# Side-chain replacements in a minibinder against a PqqD family protein

The starting design is a 91-residue minibinder that lays its N-terminal strand alongside a strand of the target, a PqqD family protein from Coprococcus catus. Its first and fourth helices rest against the neighbouring sheet surface.

Target sequence: MKKIKQFAMKKIADDYILIPRYETAEEMSDVITLSETAAYIYQLVDQCETIAELTEQVSRYYHIDAAVIAADIEETLHQLAAAGLITLSS

Starting design: NFFVEPIPYEELLRKIIDEVIKESGGDDSDLEDEFDEIFEEGLSDLEKYEKLVEFFEELKEKAKGNEDLKEVVEFVIKELMEVLKKLEKEQ

Structure prediction before any mutation:
């Protein structure tokens, strides 16, 4: 899994905004925002080779058992991929 | 808890304004009214976008102390300028 490098993430107050680095689309529709937790997951994508690795880092950071958060993390990664911010293996 | 959300462009613009006001300690509270007035006047689309560009150029100066905010304002100005150029061609 890895980030799509055409985006930069910028923080405004408690929101994280994804800004295209280049002209990526012919028309702008909406602006992608991330919660603080989704932004943290997004920043970890390039640092982890597997979802299990990423899940374990998030578990340690928030002091929540990996088994408790695993489904939420997979859903978040799928949402990031659907938004065009990351690619997932397979 | 875990949100990846597309938001309307106007919501982004208002988030920028709110953050500038917050960083000023409330001294710039008139900015929301100034923004709203652009849309409440009987202006043409061309005139509205000219005023929006000027408005966000001023916000860029106010955002100097916050690099992320400044870069989002620069992105917004770029997008507004592209719309303005399109409108100017339609004359």
């Amino acid at each position: 899994m890895k980030k799509i490098k055409q985006f930069a993430m910028k923080k405004i107050a408690d929101d994280y905004i994804l800004i295209p680095r280049y002209e990526t689309a012919e028309e702008m529709s909406d602006v992608i925002t991330l919660s603080e937790t989704a932004a943290y997951i997004y920043q970890l994508v390039d640092q982890c080779e597997t979802i299990a690795e990423l899940t374990e880092q998030v578990s340690r950071y928030y002091h929540i058992d990996a088994a408790v958060i695993a489904a939420d993390i997979e859903e978040t990664l799928h949402q990031l991929a659907a938004a065009g911010l990351i690619t997932l293996s397979s | 808890n875990f949100f990846v959300e597309p938001i309307p462009y106007e919501e982004l613009l208002r988030k920028i304004i709110d953050e500038v006001i917050k960083e000023s300690g409330g001294d710039d509270s008139d900015l929301e009214d100034e923004f709203d007035e652009i849309f409440e006047e009987g202006l043409s689309d061309l005139e509205k976008y000219e005023k929006l560009v000027e408005f966000f150029e001023e916000l860029k100066e106010k955002a100097k102390g916050n690099e992320d905010l400044k870069e989002v304002v620069e992105f917004v100005i770029k997008e507004l300028m592209e719309v303005l150029k399109k409108l100017e061609k339609e004359q």

Binder F3, E5 and I7 form backbone hydrogen bonds with target S35, T33 and V31. The binder's helices cover target I12, I17 and I19, with salt bridges to target K10 and D15.

All structures here are computed, and every statement about binding comes from a prediction rather than a measurement. Each variant is compared with the parent sequence, meaning the best design up to that point.

## L12V and V72Y

Binder L12, in helix 1, touches target I17 and V31, while binder V72, in helix 4, meets target K10, I12 and I19. The pair is predicted to be strongly deleterious, and no reliable complex emerges. Shortening one side chain could leave a gap and enlarging the other could cause crowding, but their effects cannot be separated.

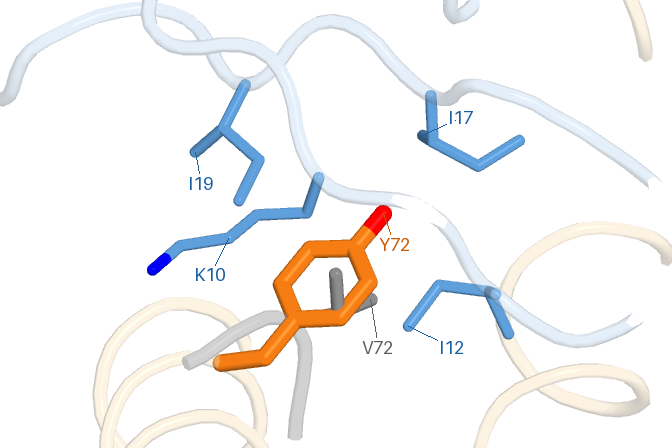
V72Y beside target K10, I12, I17 and I19, with the old side chain gray, the new one orange and target residues blue. These views use one predicted model apiece and draw its polar contacts as dashes; the text follows the consensus of the predictions, so the two can differ.

## F2N and Y9M

Binder F2, in the N-terminal loop, lies against target T37, I41, D72 and T76. Binder Y9, in helix 1, touches target V31. This variant is predicted to bind more tightly and becomes the parent sequence.

N2 only grazes target Q79, and M9 reaches target M28 as well as V31. Binder F3 now meets target E75 and T76, and the backbone of binder N1 switches its hydrogen bond from target S35 to Q79. The resettled terminus or the flexible methionine could account for the gain.

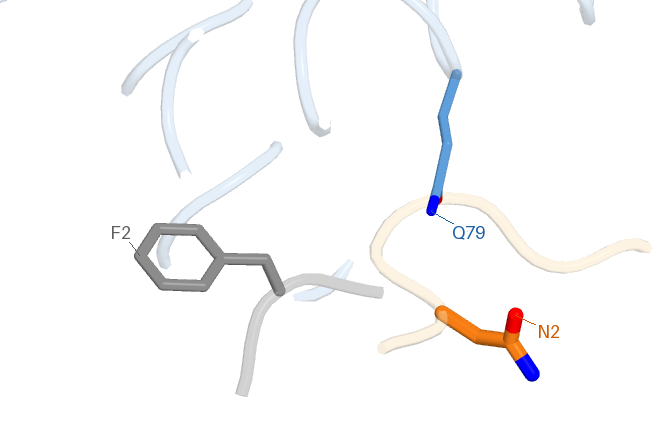
F2N near target Q79, with the old binder laid onto the new pose.

## L12N

Binder L12, which contacts target I17 and V31, now changes alone. The predicted effect is strongly negative, leaving no trustworthy binding pose. Asparagine is close to leucine in size, but its amide probably finds no hydrogen-bond partners among these nonpolar side chains.

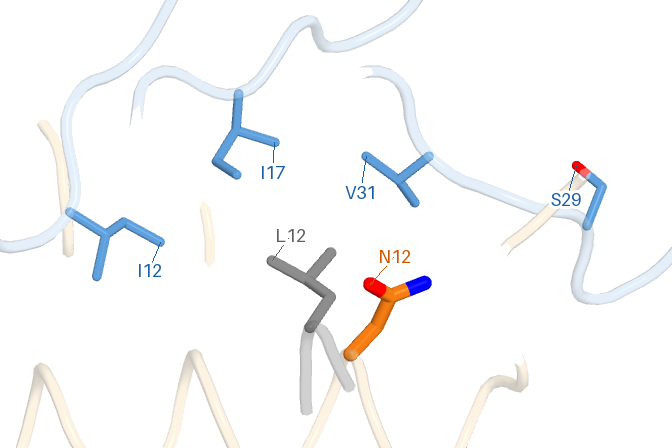
L12N near target I12, I17, S29 and V31, with the variant laid onto the parent's pose.

## E5A and L12W

Binder E5 pairs with target T33 through its backbone, and binder L12 sits against target I17 and V31. By the model, this variant is far less likely to bind, and its placement is uncertain. Alanine can still pair as a strand, so an oversized tryptophan is the likelier culprit, though neither is tested alone.

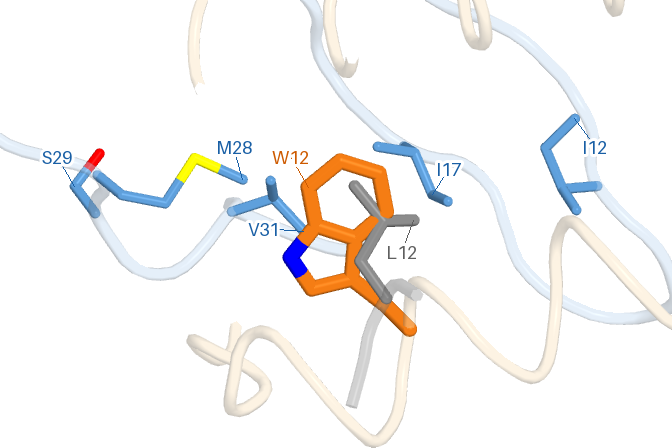
L12W among target I12, I17, M28, S29 and V31.

## F3L

Besides its backbone bonds, binder F3 touches D72, E75, T76 and Q79 on a target helix. The replacement is predicted to be harmful. L3 keeps the backbone pairing with target S35 but reaches only T76 on that helix. Leucine probably cannot cover the surface that a broad ring does.

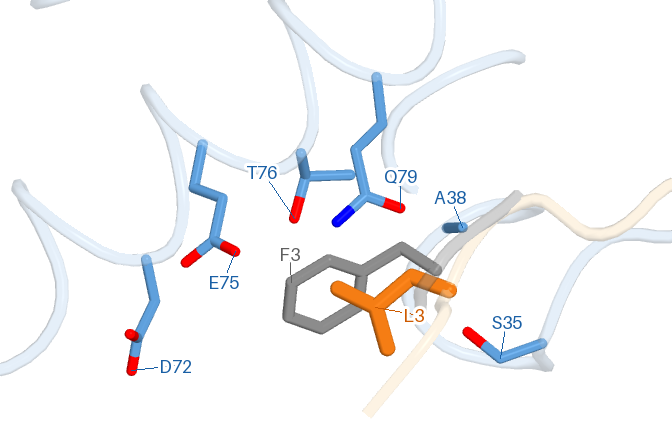
F3L beside target S35, A38, D72, E75, T76 and Q79.

## V4T

Binder V4, on the strand, nestles against target L34, Q79 and L80, and its backbone hydrogen-bonds to that glutamine. The variant is predicted to bind much more weakly. T4 still touches both target leucines but loses target Q79. Threonine has nearly valine's shape, which suggests that the cost comes from putting a hydroxyl in a greasy pocket.

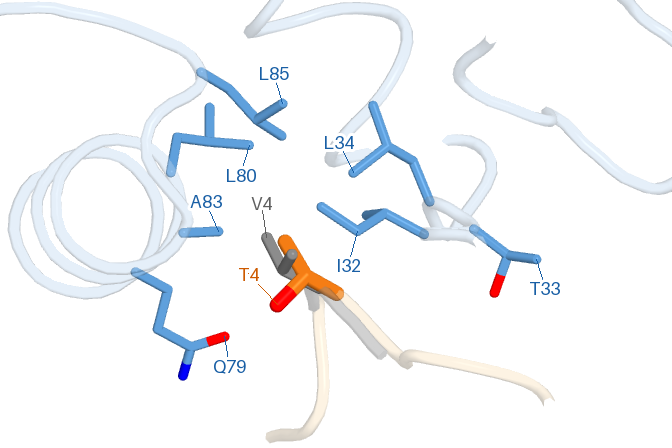
V4T in the pocket around target L34, Q79, L80 and A83.

## E71D

Binder E71, in helix 4, forms a salt bridge with target K10. Shortening it is predicted to be neutral, and the parent sequence stays. D71 keeps the bridge, presumably because the flexible lysine can reach either acid.

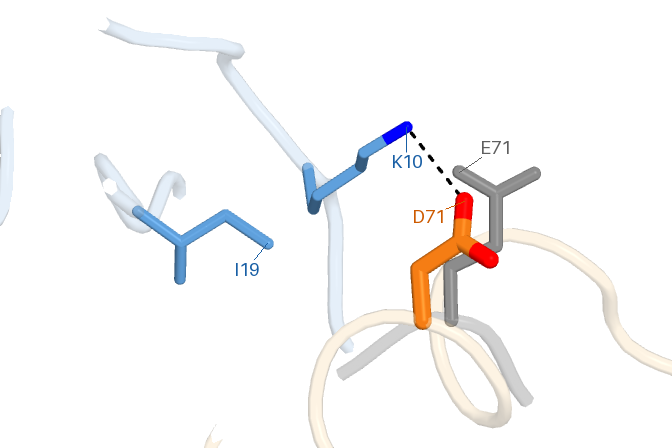
E71D with target K10 and I19.

## V4P

Proline now replaces binder V4 against target L34, Q79 and L80. The predicted effect is negative, though milder than with threonine. P4 keeps those neighbours and adds target A83, but its hydrogen bond to target Q79 is gone, as is the pairing of binder F3 with target S35. Proline is nonpolar enough, yet its rigid ring and missing backbone NH probably disturb the strand.

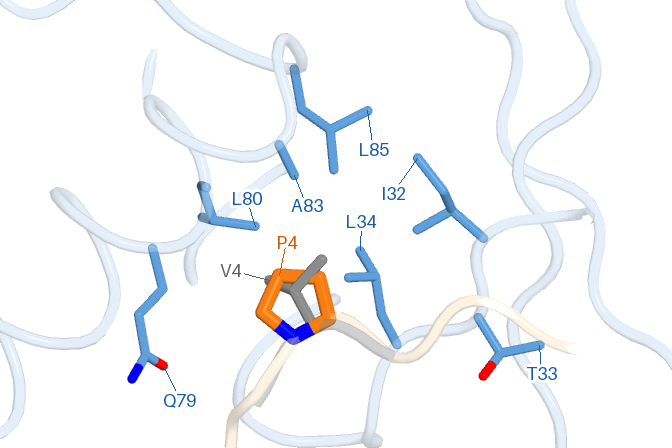
V4P beside target L34, Q79, L80 and A83.

## I7L

Binder I7 pairs its backbone with target V31 and touches target V31 and T33. Leucine is predicted to be beneficial here and is carried forward.

L7 preserves those contacts and extends to target I17. Binder F75 gains target V31 as binder M9 loses it, and binder E79 gains a hydrogen bond to the backbone of target M28. Moving the side-chain branch outward may let the surfaces settle together better.

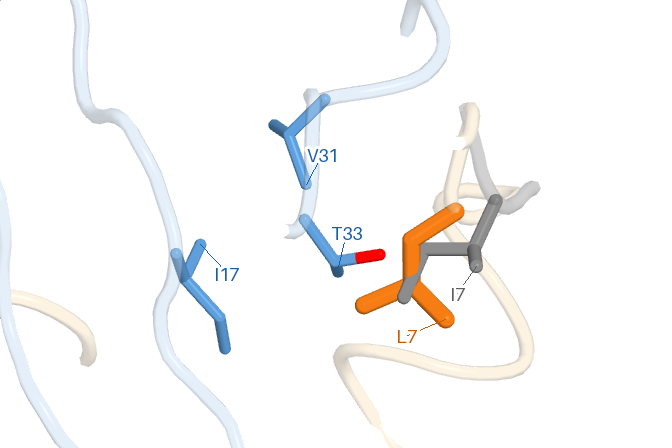
L7 replacing I7 against target I17, V31 and T33.

## E82G

Binder E82, in helix 4, lies near target E23 and E27, which share its negative charge. Glycine is predicted to be harmless but no better, so it is not kept. G82 only brushes target A25 and E26, and binder E79 loses its bond to target M28. Relief from repulsion may be offset by that loss and by glycine's poor fit in helices.

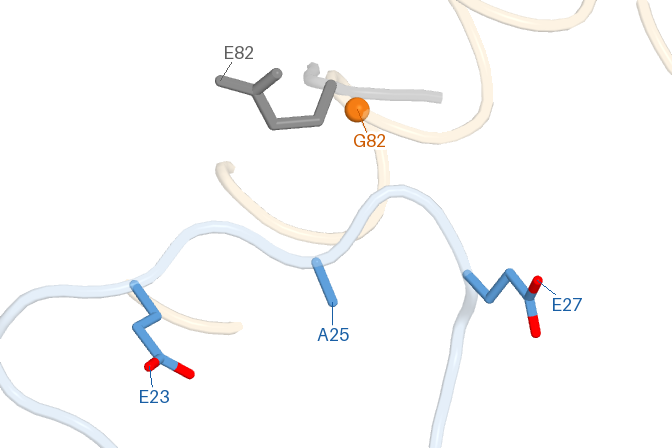
E82G near target E23, A25 and E27.

## K86Y

Binder K86, further along helix 4, makes a salt bridge with target E27. By the model, the variant is less likely to bind. Y86 finds no lasting partner, and the bond from binder E79 to target M28 disappears. The positive charge probably helps hold this helix against the acidic target loop.

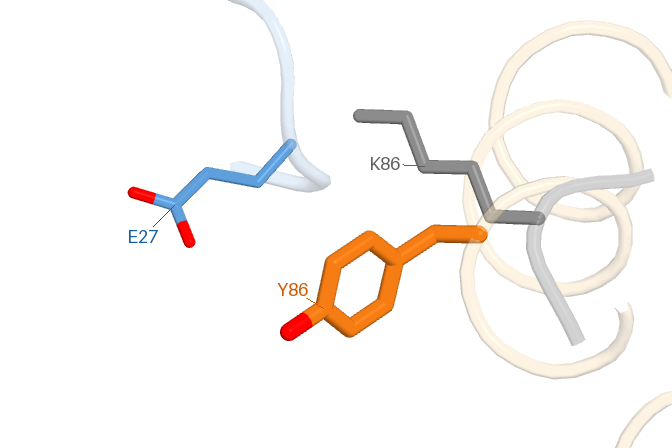
K86Y next to target E27.

## L12K and L69V

In the current parent sequence, binder L12 touches target V31, and binder L69, in helix 4, touches target I12. Together the replacements are predicted to be very harmful, with no dependable pose. Burying a lysine would be costly, consistent with position 12 needing a well-fitted nonpolar group, but the shorter valine may contribute too.

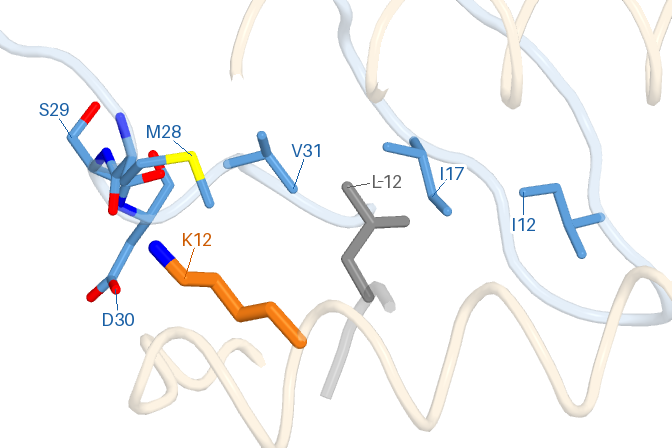
L12K near target I12, I17, M28 and V31, with the variant laid onto the parent's pose.

## E19D and K22F

Both positions are in binder helix 1, where E19 rests on target I12 and A13 and K22 just skims target A13. The predicted effect is strongly negative. D19 retains only a faint contact with target A13, F22 has no steady partner, and binder E79 loses its bond to target M28. Aspartate may be too short to cover target I12, although the contacts do not fully explain so large a drop.

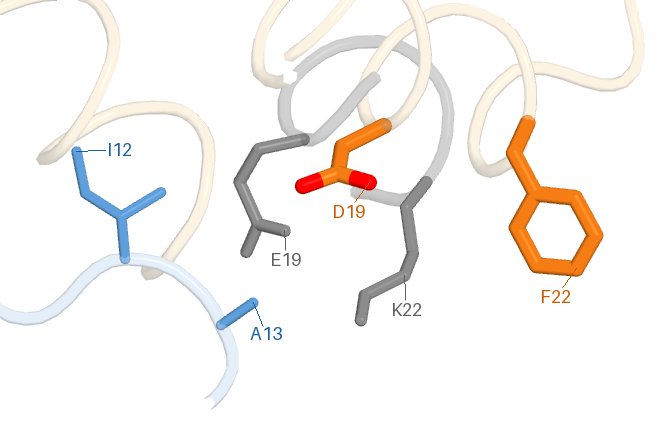
E19D and K22F beside target I12 and A13.

## N2L and D68Y

Binder N2 has only slight contact with target Q79. Binder D68, in helix 4, lies against target K10 and hydrogen-bonds to the backbone of target K11. This variant is predicted to bind far more weakly, and the model cannot place it reliably. Losing the aspartate's hydrogen bond is a plausible cause, though N2L may share responsibility.

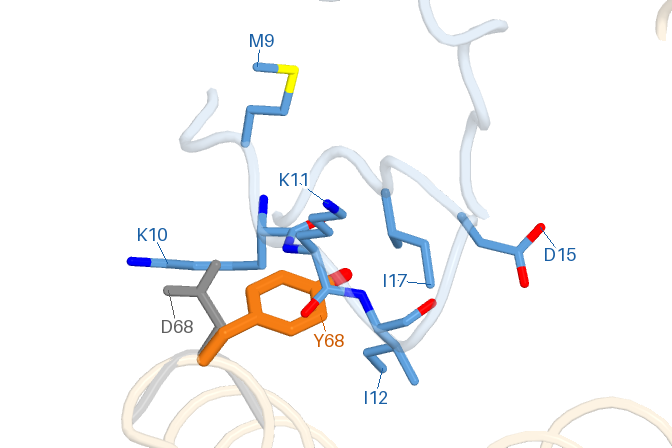
D68Y near target K10, K11 and I12, with the variant laid onto the parent's pose.

## M9Q and E19N

Binder M9 touches target M28, and binder E19 covers target I12 and A13. The combination is predicted to be deleterious. Q9 keeps target M28 and adds a backbone hydrogen bond to target D30, while N19 loses target A13 and binder E79 loses its bond to target M28. A shorter residue at 19 again accompanies a decline, but it is not isolated.

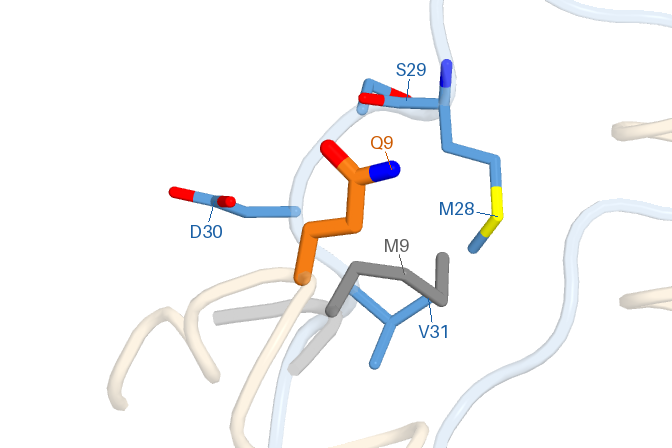
M9Q beside target M28, S29, D30 and V31.

## D68L

Binder D68, the partner of target K10 and the K11 backbone, is replaced by itself. The variant is much less likely to bind, by the model, and has no well-defined pose. Leucine offers neither a hydrogen-bond acceptor nor a negative charge beside these lysines, which suggests that the aspartate is a polar anchor.

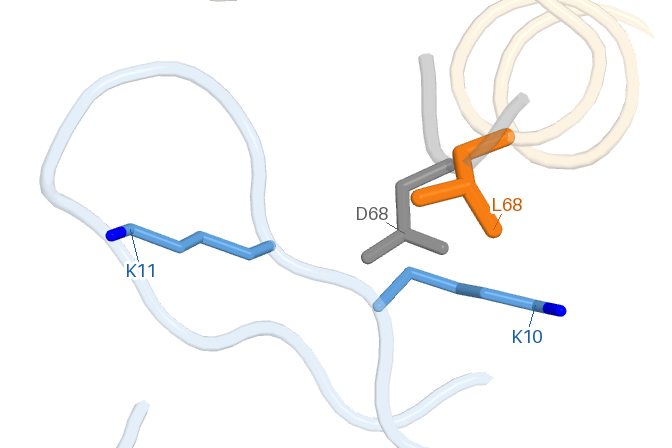
D68L with target K10 and K11.

## E79Q

Binder E79, in helix 4, touches target E27 and M28 and hydrogen-bonds to the latter's backbone. The replacement is predicted to be helpful and is kept. Binder Q79 retains the hydrogen bond and the contact with target E27. The neutral amide probably does the same job without bringing another negative charge to an acidic loop.

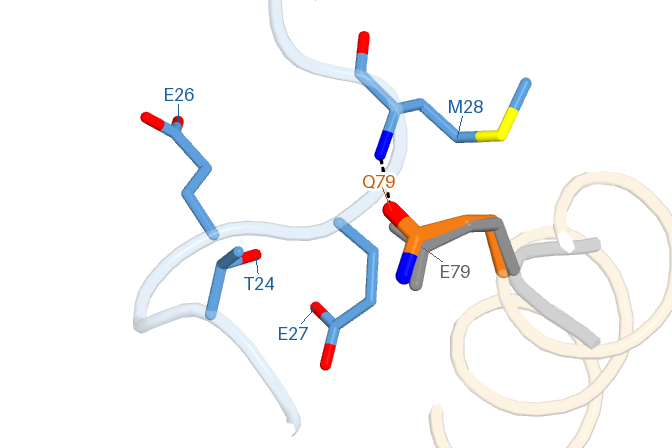
E79Q against target T24, E26, E27 and M28.

## The resulting design

The best design combines F2N, Y9M, I7L and E79Q. It is predicted to bind far more tightly than the starting design, with a confidently modelled interface.

Final sequence: NNFVEPLPMEELLRKIIDEVIKESGGDDSDLEDEFDEIFEEGLSDLEKYEKLVEFFEELKEKAKGNEDLKEVVEFVIKQLMEVLKKLEKEQ

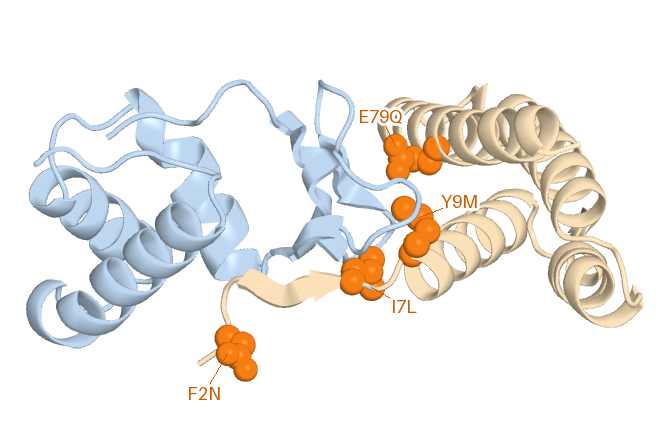
The final complex, with the target pale blue, the binder pale orange and the side chains that differ from the start as orange spheres.

## What this target wants from a binder

The predictions favor a binder strand paired with target V31, T33 and S35. Along it, they favor an aromatic ring at binder position 3, valine at 4 in the target's L34/L80 pocket, and leucine at 7. Binder L12, L69, V72 and F75 cover the nonpolar sheet surface, although only L12 is tested alone.

Around that core, the model prefers aspartate at binder position 68 for the target K11 backbone and accepts either acid at 71 for target K10. Facing target E27, it favors a neutral amide at binder position 79 and lysine at 86, while 82 tolerates glycine. The evidence for N2, M9 and a long side chain at 19 comes only from paired replacements.

The changes predicted to be most clearly worth avoiding are polar side chains at binder positions 4 and 12, proline at 4, and a hydrophobic residue in place of D68.